# A nanobody interface on a fungal DUF6593 protein

The target is a DUF6593 domain-containing protein from the fungus Exidia glandulosa HHB12029, and the sequence used may represent just one domain. The site combines helices, strands and connecting loops, with both hydrophobic and charged side chains.

Target sequence: MELAFTGCGPLNAVVASKNDEISYSIRTAYSLSKMSTTISHTRDGGRVALIEWPAFGPNLLTLGEERVSPSSSSTSSSSSIRVGTYLKRETWYSNSRSFEYDGTLYTWVDVPFKSLRLVADGEKVPIAVLTECPFKKTRLSISTEGLVSVNSDTILVTALIMLHKRRQRRKKRHAASGGGP

Starting nanobody: QVQLVESGGGVVQTGDSLMLSCTVSGHIPSNYLVGWFRQTPRKQREFVAAINWYVNVAIYGNSVKGRFTVSRDNAKNMVYLRMNSLKPEDTAVYFCAVIRQVLFKRPSPENVDYWGQGTQVTVSS

Both chains are numbered sequentially, without an antibody numbering scheme. Every structure and effect described here comes from a computed model of the complex, not from measurement. Each candidate is compared with the baseline, the best design so far. The starting nanobody has no reliably modelled position on the target.

## CDR3 and the edge of CDR2

The replacement E110L, in CDR3, leaves predicted affinity essentially unchanged. The binder finds no dependable placement with either glutamate or leucine, so there are no contacts to interpret and Glu110 stays.

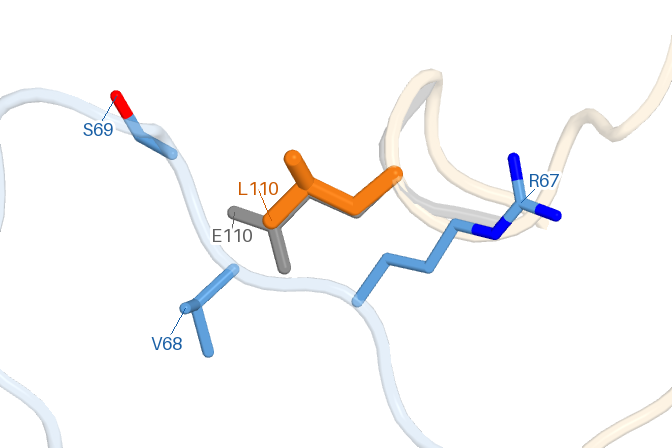
E110L near target Arg67, Val68 and Ser69, with the old binder laid onto the new pose; the old side chain is gray, the new one orange and target residues blue. The close-ups each come from a single predicted structure, whose polar contacts are dashed; the text follows the consensus of the predictions, so the two can differ.

I59S, in CDR2, is predicted to be advantageous and becomes the baseline. The complex now has a defined pose, in which binder Ser59 only grazes target Tyr101, Val150 and Asn151. Such marginal contact does not explain the gain.

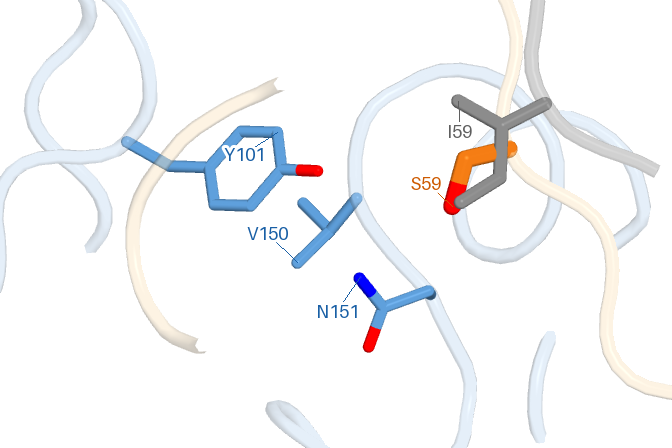
I59S beside target Tyr101, Val150 and Asn151.

The CDR3 replacement D113Y is predicted to be tolerated, without displacing the baseline. Binder Asp113 forms a salt bridge with target Arg67, whereas tyrosine lies against Arg67 and Val68. Binder Arg100 also loses its contact with the like-charged Arg67, so losses and gains may cancel.

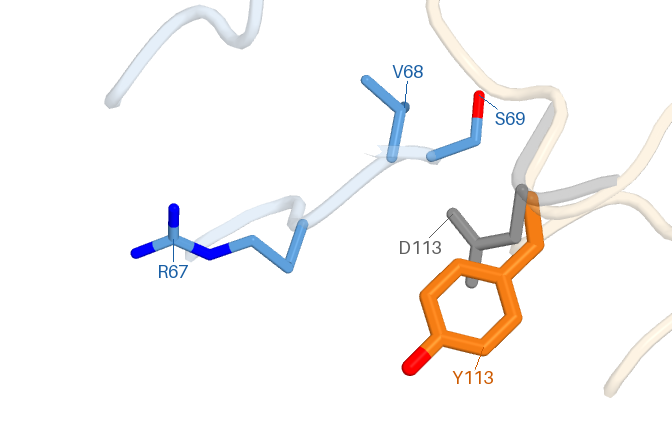
D113Y with target Arg67, Val68 and Ser69, the old binder laid onto the new pose.

A candidate combining R106P and D113W in CDR3 scores above the baseline, and both replacements are kept. Binder Arg106 contacts target Tyr101 and forms a salt bridge with Asp102; proline simply rests against Asp102. Binder Trp113 gives up the Arg67 salt bridge and brushes target Arg67, Val68 and Pro70. The pose shifts, bringing binder Ser30 onto target His41 and binder Val57 onto target Leu147. Proline may stiffen the loop usefully, but neither replacement can be credited alone.

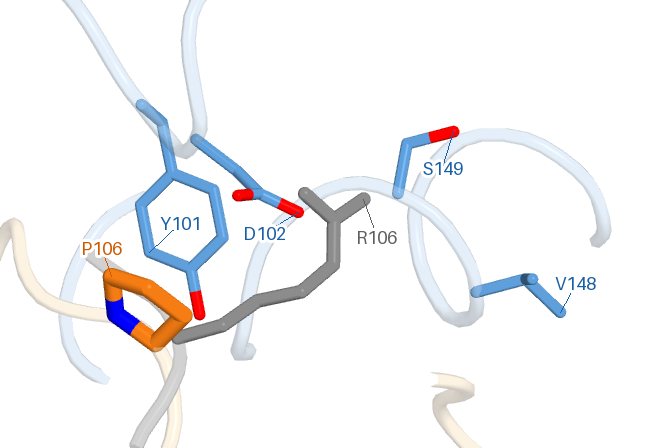
R106P with target Tyr101, Asp102, Val148 and Ser149.

## The surface around target Arg43

With S30F in CDR1, predicted affinity falls, and serine is retained. Both residues touch target His41 and make a backbone hydrogen bond to Asp44. Phenylalanine also reaches target Arg43, while binder Tyr54 loses its contact there, suggesting that the bulky ring competes for space.

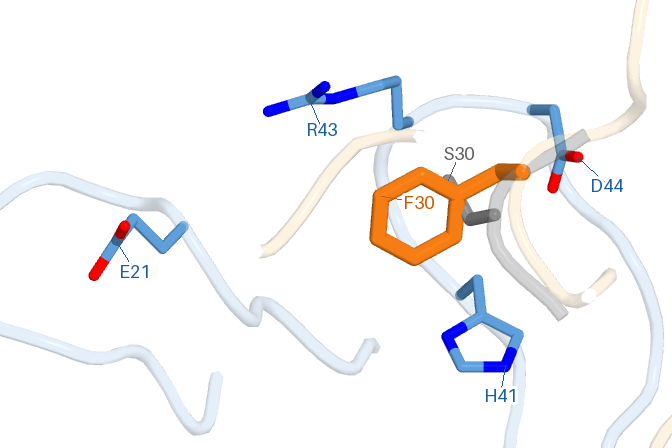
S30F among target Glu21, His41, Arg43 and Asp44.

The CDR2 replacement Y54D is favored by the calculation and joins the baseline. Where tyrosine merely leans on target Arg43, aspartate forms a salt bridge, a plausible source of the gain. Binder Asn31 also acquires a hydrogen bond to target Asp153, and binder Trp113 engages target Ser69.

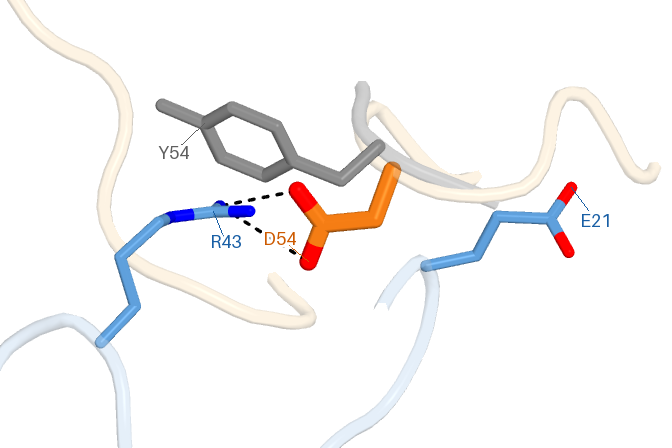
Y54D with target Glu21 and Arg43.

## CDR3 at target Asn151 and Asp102

Q101G is predicted to be severely damaging and is discarded. Binder Gln101 lies against target Asn151 and hydrogen-bonds to it; with glycine, the complex has no trustworthy pose. Removing the side chain probably costs that contact while also loosening CDR3.

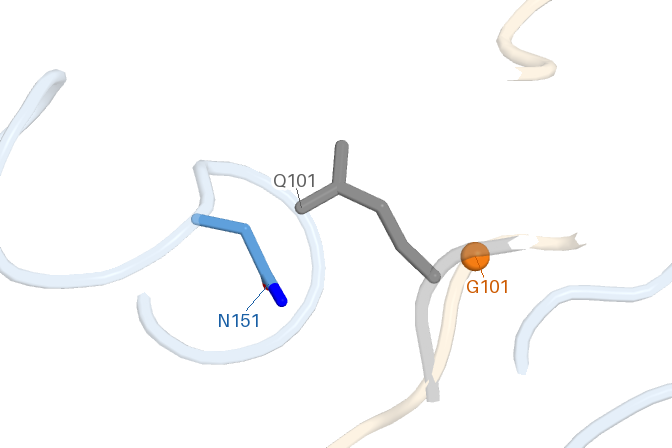
Q101G beside target Asn151.

The P106D candidate scores far below the baseline, so proline remains. Binder Pro106 sits against target Tyr101 and Asp102, but the aspartate variant cannot be placed reliably. A carboxylate facing Asp102 would be repelled, and the loop would also lose proline's conformational restraint.

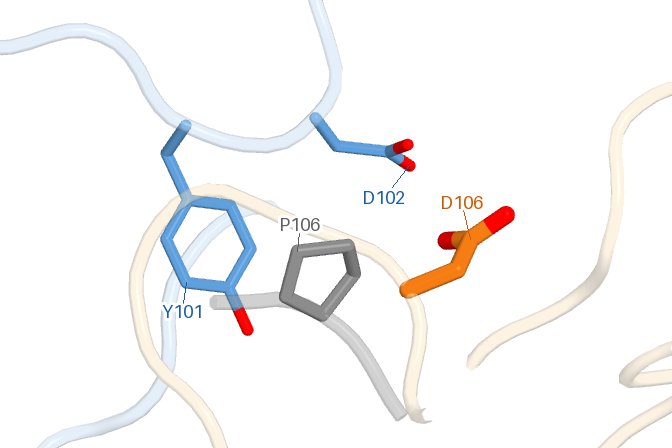
P106D near target Tyr101 and Asp102, the variant laid onto the earlier design's pose.

## The CDR2 contact patch

Predicted affinity falls with D54E, which is not adopted. Glutamate preserves the salt bridge to target Arg43 and adds packing against it. Among other rearrangements, however, binder Ser30 loses its hydrogen bond to Arg43, and binder Val57 and Gln101 lose contact with target Val148 and Asn151, respectively. The extra methylene appears to disturb the surrounding fit despite the matching charge.

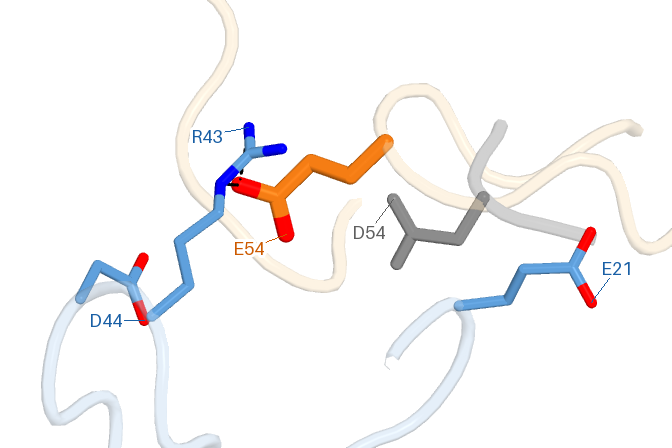
D54E with target Glu21, Arg43 and Asp44.

The V55I candidate is predicted to bind more tightly and becomes the baseline. Isoleucine keeps valine's contacts with target Met1, Glu21 and Ile22 and extends to Leu147, probably filling this largely hydrophobic patch better. Elsewhere, binder Leu103 gains target Val48, while binder Trp113 releases target Ser69.

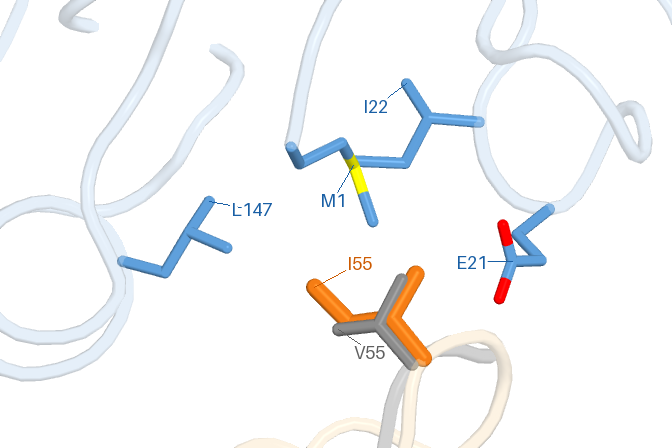
V55I among target Met1, Glu21, Ile22 and Leu147.

Together, V57S in CDR2 and P106R in CDR3 are strongly disfavored by the calculation, and neither is kept. In the baseline, binder Val57 covers target Leu147 and Val148, and binder Pro106 meets target Asp102; the double variant has no settled pose. Serine would suit that nonpolar surface poorly, and arginine would free the backbone. Their effects cannot be separated, although Arg106 is compatible with a defined pose in earlier candidates.

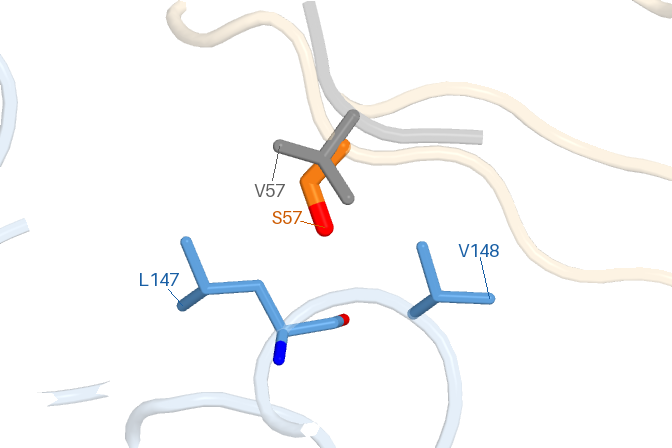
V57S near target Leu147 and Val148, the variant laid onto the earlier design's pose.

S59I, which restores the starting residue, raises predicted affinity and is carried forward. Serine and isoleucine both only skim target Val148, though binder Ile28 gains a backbone hydrogen bond to target Arg43. Since the opposite exchange is favored earlier, the preference seems to depend on the rest of the binder, and local contacts do not account for it.

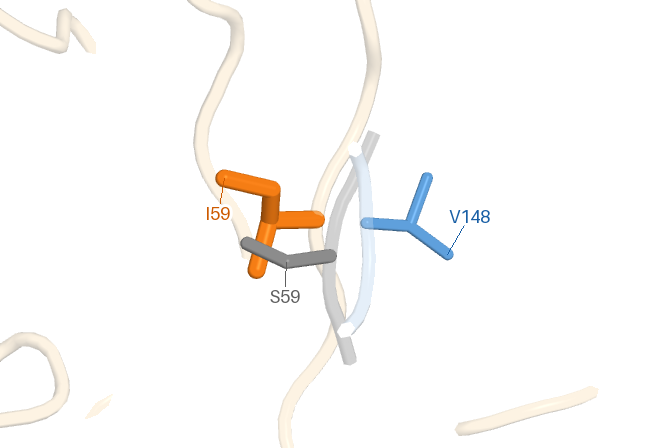
S59I beside target Val148.

## The CDR3 flank and CDR1

W113Y is predicted to be tolerated but no better, so tryptophan stays. Binder Trp113 rests on target Pro70, whereas tyrosine makes no persistent contact, and the hydrogen bond from binder Ile28 to target Arg43 disappears. Neither lost interaction seems essential.

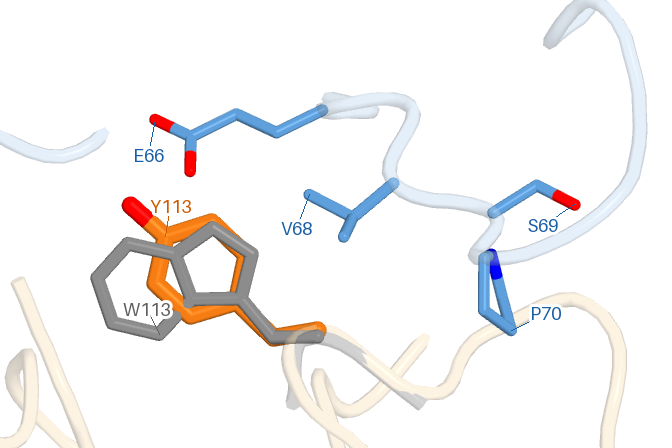
W113Y near target Glu66, Val68, Ser69 and Pro70.

The S30V candidate scores level with the baseline, which stands. Valine gives up serine's hydrogen bond to target Arg43 but fits against His41, Arg43 and Asp44, keeping the backbone hydrogen bond to Asp44. Compact nonpolar packing apparently compensates for the polar contact.

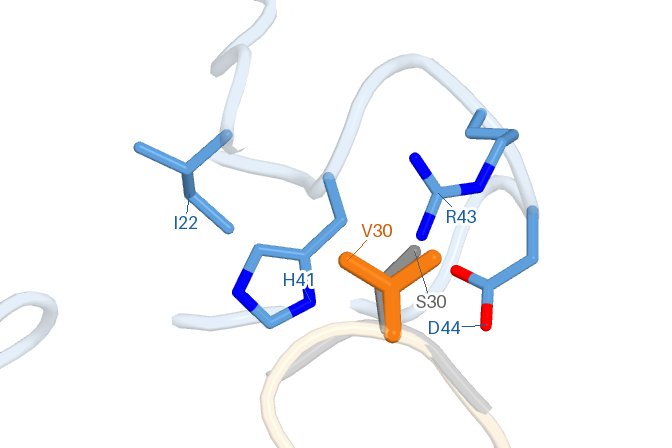
S30V with target Ile22, His41, Arg43 and Asp44.

A candidate carrying I28W and N31R in CDR1 is predicted to bind more weakly and is set aside. Tryptophan lacks the backbone hydrogen bond of binder Ile28 to target Arg43 and finds no lasting contact. Arginine still touches target His41, but trades the hydrogen bonds of binder Asn31 to target Ser152 and Asp153 for a salt bridge with Asp44. Binder Ser30 and Gln101 also lose packing. The larger side chains may disrupt this polar network, though either could be responsible.

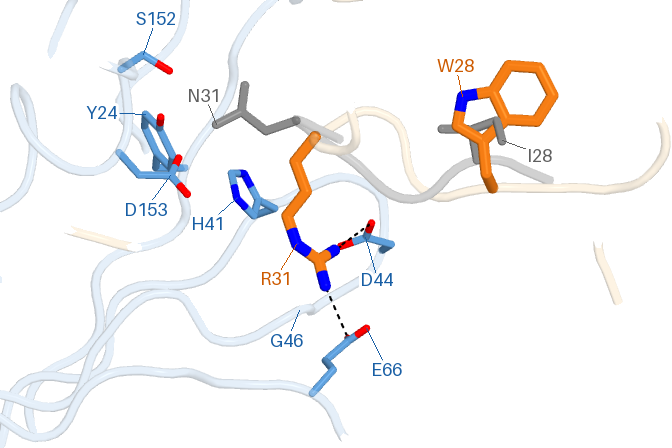
N31R and I28W with target Tyr24, His41, Asp44, Glu66, Ser152 and Asp153.

## The assembled interface

The best design carries Y54D, V55I, R106P and D113W, with position 59 back at isoleucine. It scores far above the starting nanobody, and its interface is predicted with confidence.

Best design: QVQLVESGGGVVQTGDSLMLSCTVSGHIPSNYLVGWFRQTPRKQREFVAAINWDINVAIYGNSVKGRFTVSRDNAKNMVYLRMNSLKPEDTAVYFCAVIRQVLFKPPSPENVWYWGQGTQVTVSS

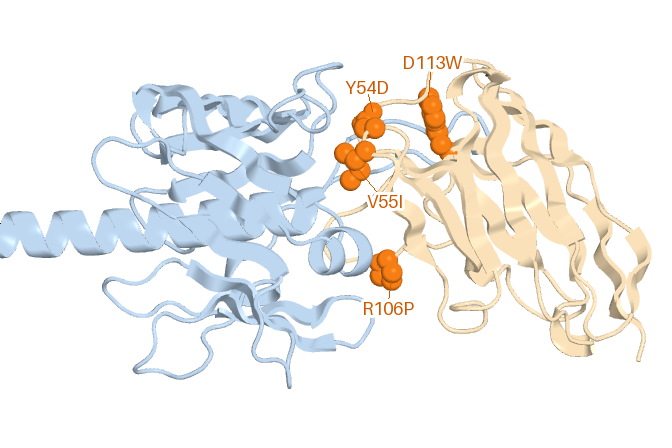
The whole final complex, with the target pale blue, the binder pale orange and side chains that differ from the start as orange spheres.

The predictions favor a hydrophobic center supplied by CDR3. Binder Leu103 contacts target Val48, Leu63, Asp153, Thr154 and Val157, while binder Phe104 contacts target Leu61, Leu63, Tyr86, Phe99, Thr154 and Thr158. Neither is ever replaced, so their importance is inferred from contacts alone. Around them, the binder's backbone at positions 102, 104 and 105 hydrogen-bonds to target Asn151, Thr154 and Tyr101, respectively. The calculation prefers glutamine to glycine at binder position 101, and proline to aspartate at 106, opposite target Asp102.

In CDR2, the favored pattern is a short acidic side chain at 54 for target Arg43, with aliphatic Ile55 and Val57 covering the patch around target Leu147. In CDR1, it is a small residue at 30, with Asn31 retained for its hydrogen bonds to target Ser152 and Asp153. Binder position 113 is permissive, and the preference at 59 depends on context. The predictions argue against a large ring at 30, a longer acid at 54, glycine at 101 and aspartate at 106, as well as the pairs V57S with P106R and I28W with N31R.